The target is NudC domain-containing protein 2, from the jawed vertebrates (Gnathostomata), and the binder is a minibinder of 64 residues. The site poses a mixed chemical problem. Aromatic rings and aliphatic side chains from target helices and loops form greasy patches, while acids, bases and polar groups sit close beside them. A binder has to cover the greasy parts with matching side chains and still give the charged and polar groups suitable partners. All the structures described here are computed models, and each verdict on binding comes from judging the interface in such a model, not from an experiment.

Target sequence: MSAPFEERSGVVPCGTPWGQWYQTLEEVFIEVQVPPGTRAQDIQCGLQSRHVALSVGGREILKGKLFDSTIADEGTWTLEDRKMVRIVLTKTKRDAANCWTSLLESEYAADPWVQDQMQRKLTLERFQKENPGFDFSGAEISGNYTKGGPDFSNLEK

Starting binder sequence: MKEQIKEAKSRKKEAEKIIEILKNKLGSKIYRELYRKAKNEYFELSLIIILLEHREKKKEKEKQ

Co-folded model of the target and the binder:
Amino acid sequence: MSAPFEERSGVVPCGTPWGQWYQTLEEVFIEVQVPPGTRAQDIQCGLQSRHVALSVGGREILKGKLFDSTIADEGTWTLEDRKMVRIVLTKTKRDAANCWTSLLESEYAADPWVQDQMQRKLTLERFQKENPGFDFSGAEISGNYTKGGPDFSNLEK
Amino acid sequence: MKEQIKEAKSRKKEAEKIIEILKNKLGSKIYRELYRKAKNEYFELSLIIILLEHREKKKEKEKQ
Repeated sequence: MSAPFEERSGVVPCGTPWGQWYQTLEEVFIEVQVPPGTRAQDIQCGLQSRHVALSVGGREILKGKLFDSTIADEGTWTLEDRKMVRIVLTKTKRDAANCWTSLLESEYAADPWVQDQMQRKLTLERFQKENPGFDFSGAEISGNYTKGGPDFSNLEK
Repeated sequence: MKEQIKEAKSRKKEAEKIIEILKNKLGSKIYRELYRKAKNEYFELSLIIILLEHREKKKEKEKQ
């Protein structure tokens, strides 16, 4: 299978039918696979503070109200060499308490395990930012729950 | 400073107890939310303890 959407160093992705999304303290990344031969002129992407819309070749890929607000003027998209549209949004609220648990208010929610890993990543990022150069690697070992937890497959939707 | 470390370790133990109680009750949506919060608190306290112990060790070294 394609390596671009498998394990990426430094990110915790949430898989979707069209690709994946992930986040940092300051940004949200949306990565959408597109057919080989797709050109930039085939892409219609609208980025607003609380809304995103993406169509490729006239086909709607995703559209809806974002989980939380972003800075509209800083939103960008590109067509990447790996036959992918990459959207980068800048969060308005940038502390670890503002971890997005879904991409849109009603869609593309991370499962509980991924939500946990996303939150851990943001918490760690905050501490690294506040303490530049400090080594927090010991904390990941002492966390005890970084390996898989209970099976979440039977949880309510 | 040593008191802060002791308090953080105590809070970490309490979070661990909550995690253990809840890990078998994750069929409930509200218990999943509490579980997630407890796990993050445990992790956050682990980071805090590492920082505080480093500061305490550095402070004692500077007194020598």

In the starting model, helix 2 of the binder did most of the work. Binder F43, L47, I50 and L51 covered a greasy patch that included target L124, F127, F134, F136 and A139. Nearby, binder K39 paired with target D116, and binder E44 with target R126. Binder R32 reached target L155 and E156, and L26, in the loop before helix 2, lay against target P150 and F152. Helix 1 contributed less, mainly through I19 and E20 at target Y145. This was the first running best.

The first design carried two mutations, K to I at position 12 in helix 1 and E to P at position 44 in helix 2. Predicted affinity decreased sharply, and the running best stayed as it was. E44 had paired with target R126 and lain against T123 and F127, whereas K12 had only brushed S142. The new model gave no reliable docking, so there were no new contacts to compare. Proline tends to disrupt helices, which may be the cause, but the two mutations were not separated.

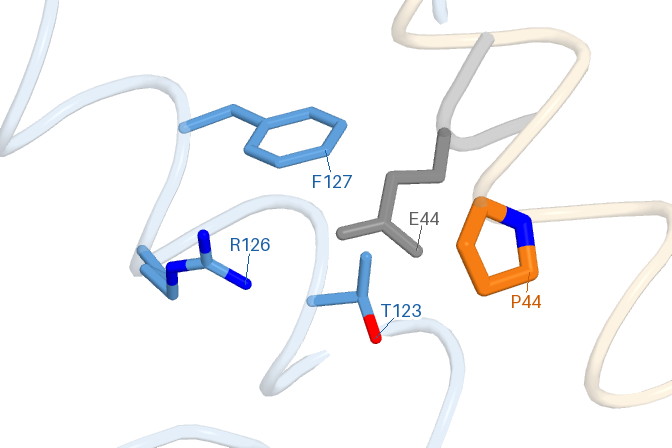
E to P at position 44 of the binder, near target T123, R126 and F127, with the old side chain in gray, the new one in orange and the target's residues in blue. Only one of the repeated predictions is pictured each time, with dashes for its possible hydrogen bonds; the description keeps to bonds found in a majority of the models.

The next design changed F to Q at position 43, in the middle of helix 2. Predicted affinity decreased, so F43 was kept. The phenylalanine had covered target R120, T123, L124 and A139. Glutamine gained hydrogen bonds to R120 but lost L124 and A139, probably because a polar side chain suits those greasy neighbors poorly.

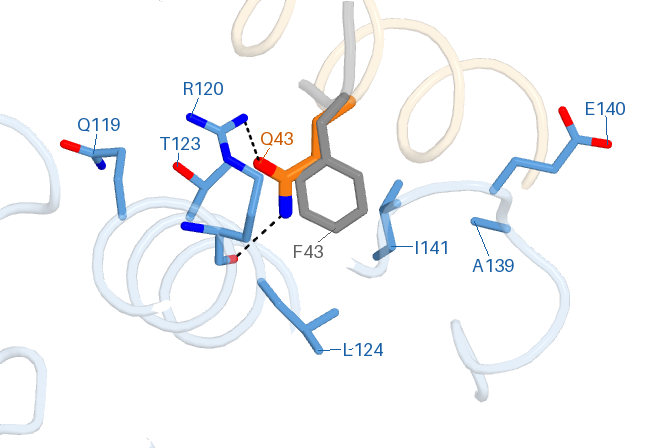
F to Q at position 43, with target Q119, R120, T123, L124, A139, E140 and I141.

A design with S to N at position 28, in the loop between the helices, came next. Predicted affinity barely moved, and the running best did not change. Neither side chain held a steady contact with the target, which fits the flat result.

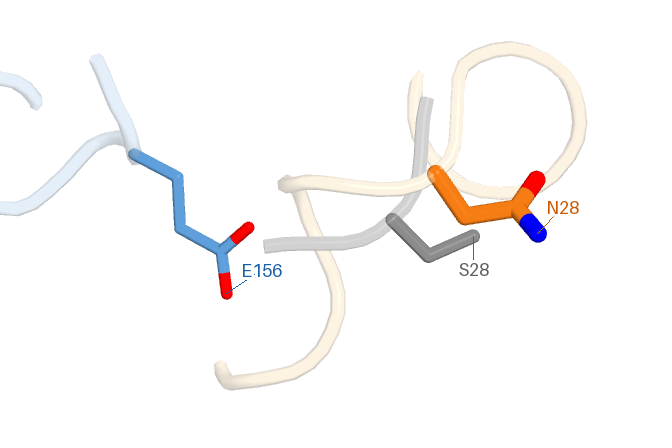
S to N at position 28, with target E156.

Then L became H at position 51, toward the end of helix 2. The result was a large decrease in predicted affinity, and the mutation was dropped. Leucine had nestled among target F127, N131, F134 and F136, but with histidine the model found no dependable placement for the binder. A likely reason is that histidine is more polar than this greasy pocket favors.

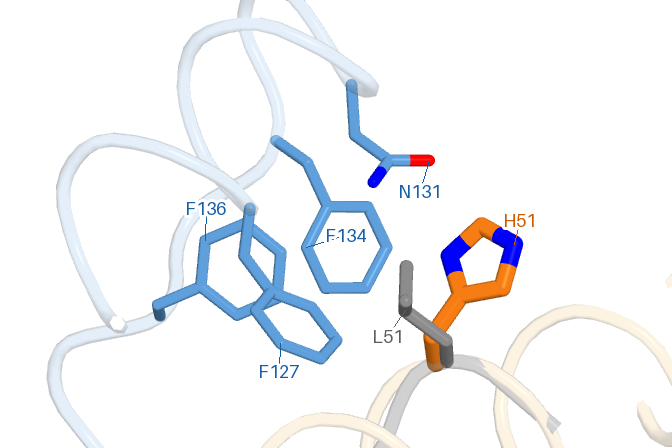
L to H at position 51, laid onto the earlier design's pose, with target F127, N131, F134 and F136.

Another design paired L to H at position 51 with E to D at position 16 in helix 1. Predicted affinity again fell far below that of the running best, which stayed in place. E16 had made only slight contact with target Y145, and once more no trustworthy pose emerged. The histidine had already been this damaging alone, so the pair says little about E16.

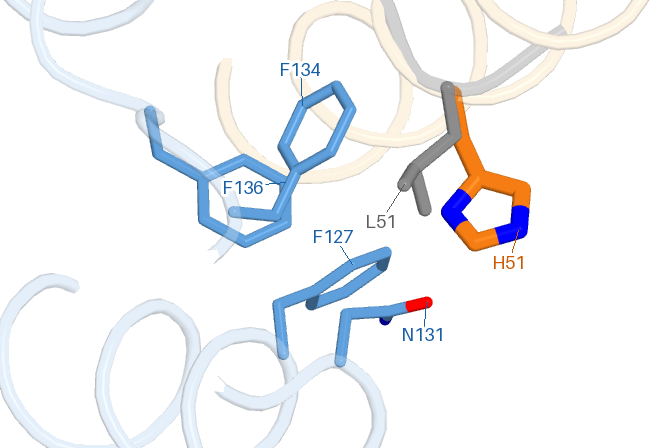
L to H at position 51, from the design that also carried E to D at position 16, laid onto the earlier design's pose, with target F127, N131, F134 and F136.

Position 43 was changed again, this time from F to Y. Predicted affinity decreased, and the phenylalanine stayed. Tyrosine kept the contacts with target R120 and T123 but lost those with L124 and A139, and binder L26 moved off P150. The added hydroxyl may be unwelcome beside greasy neighbors.

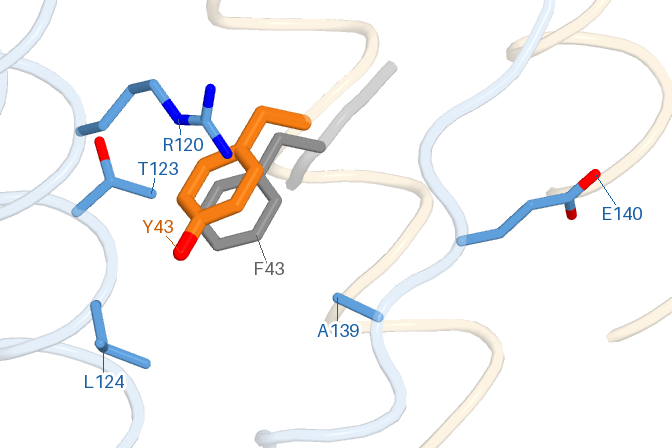
F to Y at position 43, with target R120, T123, L124, A139 and E140.

The following design combined I to L at position 19 in helix 1 with R to K at position 36 in helix 2. Predicted affinity dropped heavily, and neither mutation was carried forward. I19 had lain against target Y145 and R36 against Q115, and both contacts became weak. The whole binder also shifted, costing L26 its hold on P150 and F152 and N40 its hydrogen bond to T123. The models cannot say which mutation was responsible.

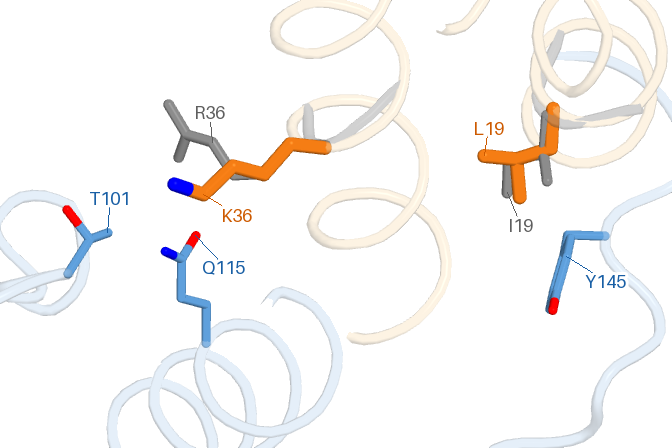
I to L at position 19 and R to K at position 36, with the old binder laid onto the new pose, and target T101, Q115 and Y145.

In the next design, I became V at position 48 of helix 2. Predicted affinity stayed about level, so the running best was retained. Both side chains rested on target F127, and the loss of one carbon apparently mattered little there.

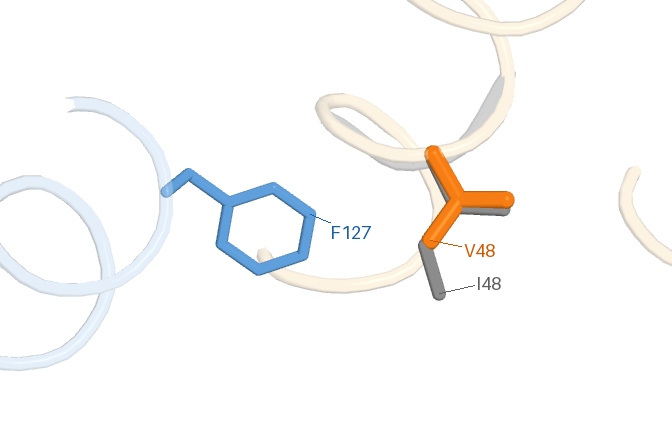
I to V at position 48, with target F127.

Position 51 was then changed from L to T. Predicted affinity fell steeply, and the leucine was kept. Its contacts with target F127, N131, F134 and F136 could not be compared with new ones, since the binder had no convincing docked position. Threonine is smaller and more polar than leucine, so it probably fills this greasy pocket less well.

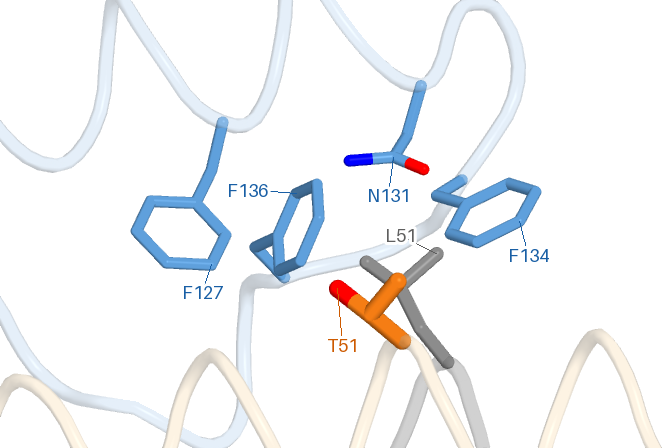
L to T at position 51, with target F127, N131, F134 and F136.

At position 43, F was next replaced by L. This brought a large decrease in predicted affinity, and the running best was unchanged. Leucine still touched target R120 and T123 but not L124 or A139, the binder shifted, and I50 lost G138. Leucine is greasy too, so the missing aromatic ring may be what counted.

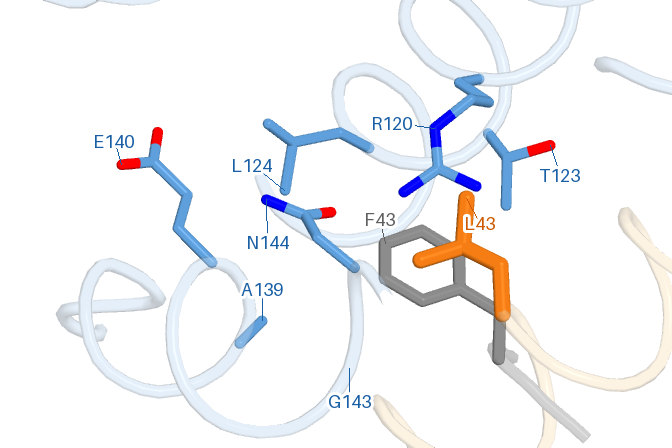
F to L at position 43, with target R120, T123, L124, A139, E140, G143 and N144.

A design with K to L at position 12 followed. Predicted affinity held roughly steady, and K12 was kept. The lysine had only grazed target S142, and the leucine made no lasting contact. Elsewhere E44 lost its contact with F127, without a visible cost.

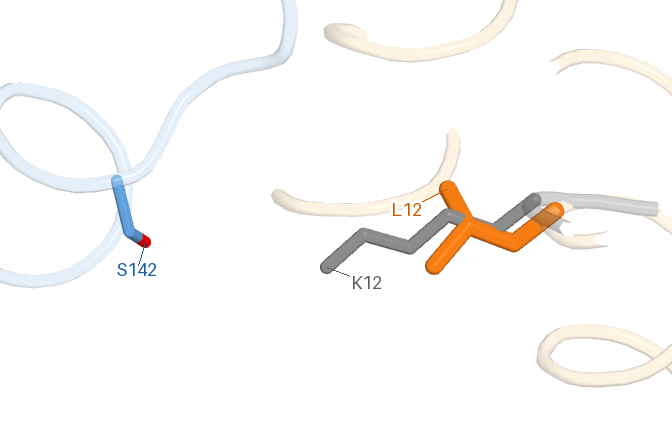
K to L at position 12, with target S142.

The same position was then changed from K to P. Predicted affinity decreased greatly, and the mutation was discarded. The lost contact with target S142 was too slight to explain this, and the model offered no credible pose. Proline's poor fit within a helix is the likelier reason.

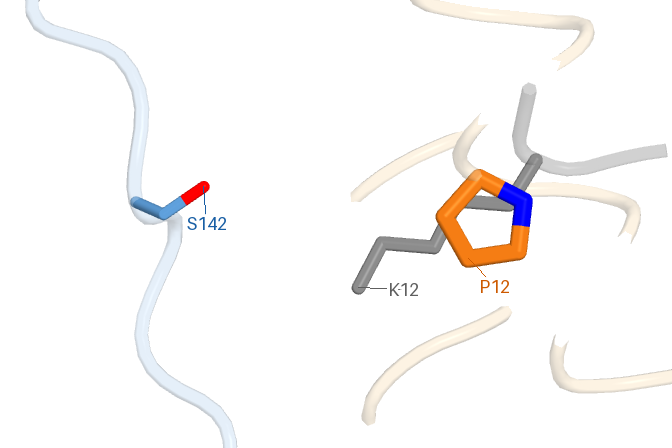
K to P at position 12, with target S142.

Two mutations came together in the next design, R to K at position 36 and L to V at position 51. It ranked far below the running best in predicted affinity, and neither was kept. Lysine formed a hydrogen bond to target Q115, while valine held N131, F134 and F136 but lost F127. The binder shifted, and N40 let go of Q119 and T123. Valine's smaller size may have contributed, though the pair was not separated.

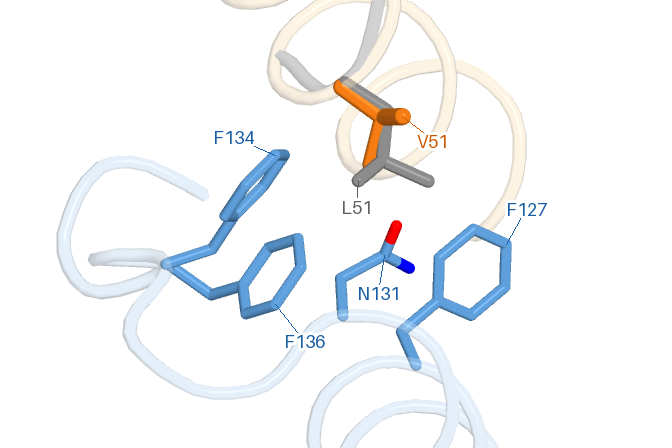
L to V at position 51, from the design that also carried R to K at position 36, with the old binder laid onto the new pose, and target F127, N131, F134 and F136.

Next came S to T at position 28 together with R to V at position 32, near the start of helix 2. Predicted affinity decreased, and the running best stood. R32 had lain against target L155 and hydrogen-bonded to the backbone of E156. Valine kept only L155, and position 28 made no steady contact either way. The lost hydrogen bond is a plausible cause, but the mutations were not tested apart.

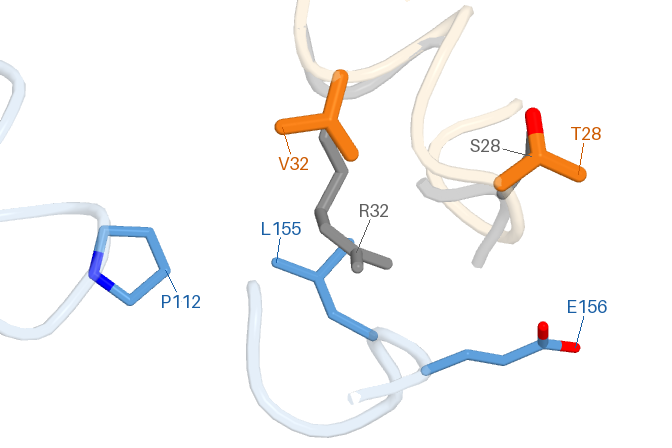
S to T at position 28 and R to V at position 32, with target P112, L155 and E156.

At position 39 in helix 2, K was changed to R. Predicted affinity increased, and this design became the running best. The salt bridge with target D116 remained, and arginine added contact with Y145 and hydrogen bonds to the backbone of N144 and Y145. Arginine keeps the positive charge and can form more hydrogen bonds than lysine, which probably helped.

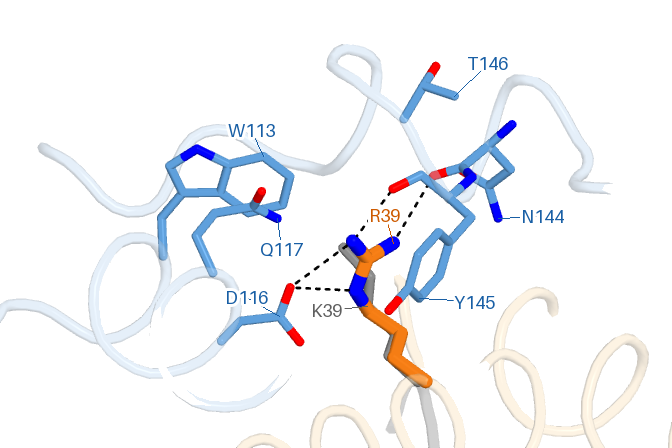
K to R at position 39, with target W113, D116, Q117, N144, Y145 and T146.

Building on R39, a further design carried R to F at position 36 and N to L at position 40. Predicted affinity increased again, and both mutations joined the running best. R36 had only skimmed target Q115 and D116, whereas F36 lay against P112, W113, D116 and F152. L40 kept Q119 but gave up the hydrogen bond to T123. The new aromatic contacts are a likely source of the gain, though neither mutation was tried alone.

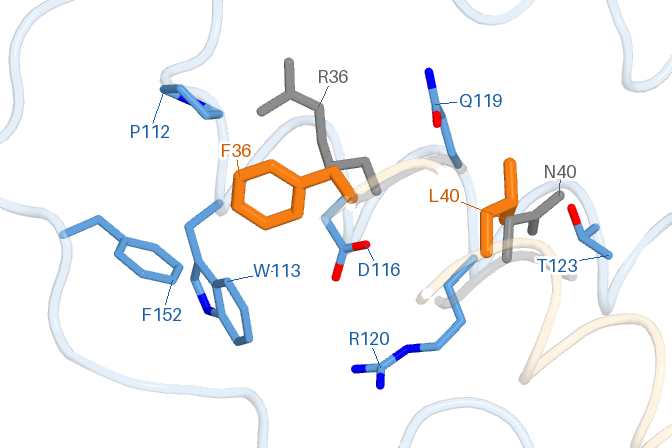
R to F at position 36 and N to L at position 40, with target P112, W113, D116, Q119, R120, T123 and F152.

On that background, L was changed to I at position 26 in the loop. Predicted affinity was about the same, so L26 stayed. Isoleucine touched target P150 as well as F152, and a backbone hydrogen bond appeared between G27 and E156. The contacts do not explain why these additions brought no benefit.

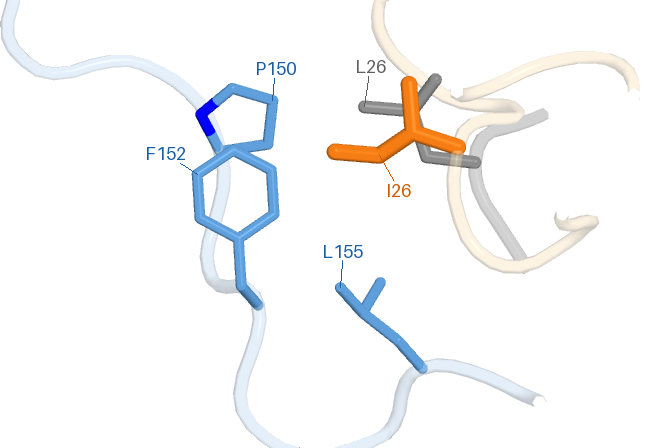
L to I at position 26, with target P150, F152 and L155.

The overall best was therefore the design carrying R39, F36 and L40, with a predicted affinity far above that of the starting binder.

Final binder sequence: MKEQIKEAKSRKKEAEKIIEILKNKLGSKIYRELYFKARLEYFELSLIIILLEHREKKKEKEKQ

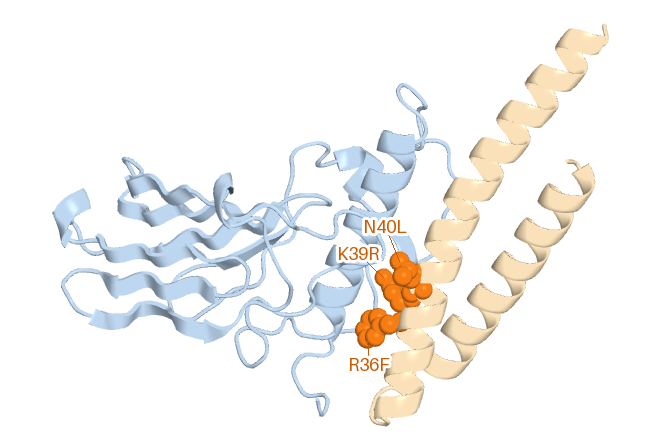
The whole final complex, with the target in pale blue, the binder in pale orange and the side chains that differ from the start as orange spheres.

Taken together, the predictions favor a binder whose helix 2 carries the interface. Position 43 calls for phenylalanine: glutamine, tyrosine and leucine all lowered predicted affinity, so being greasy or aromatic was not enough by itself. Position 51 calls for leucine among target F127, N131, F134 and F136. Histidine and threonine each failed there alone, and valine did so alongside another mutation. L47 and I50 also cover this greasy region but were never varied, while position 48 accepted isoleucine or valine against F127.

Nearer target D116, the predictions favor arginine at position 39, which pairs with the acid and also reaches the Y145 region. An aromatic side chain at 36, against P112, W113 and F152, looks promising, but its gain came together with leucine at 40. Lysine at 36 appeared only in poor pairs, so its own effect is unknown. Arginine at 32 seems worth keeping for its hydrogen bond to the backbone of E156, again with the doubt of a paired test.

Some positions are forgiving: 28 tolerated asparagine, 26 tolerated isoleucine, and 12 tolerated leucine. What the predictions most clearly warn against is proline in helix 1 at position 12, and polar replacements for the greasy side chains at 43 and 51. Proline at 44 is also suspect, though it was tried only in company.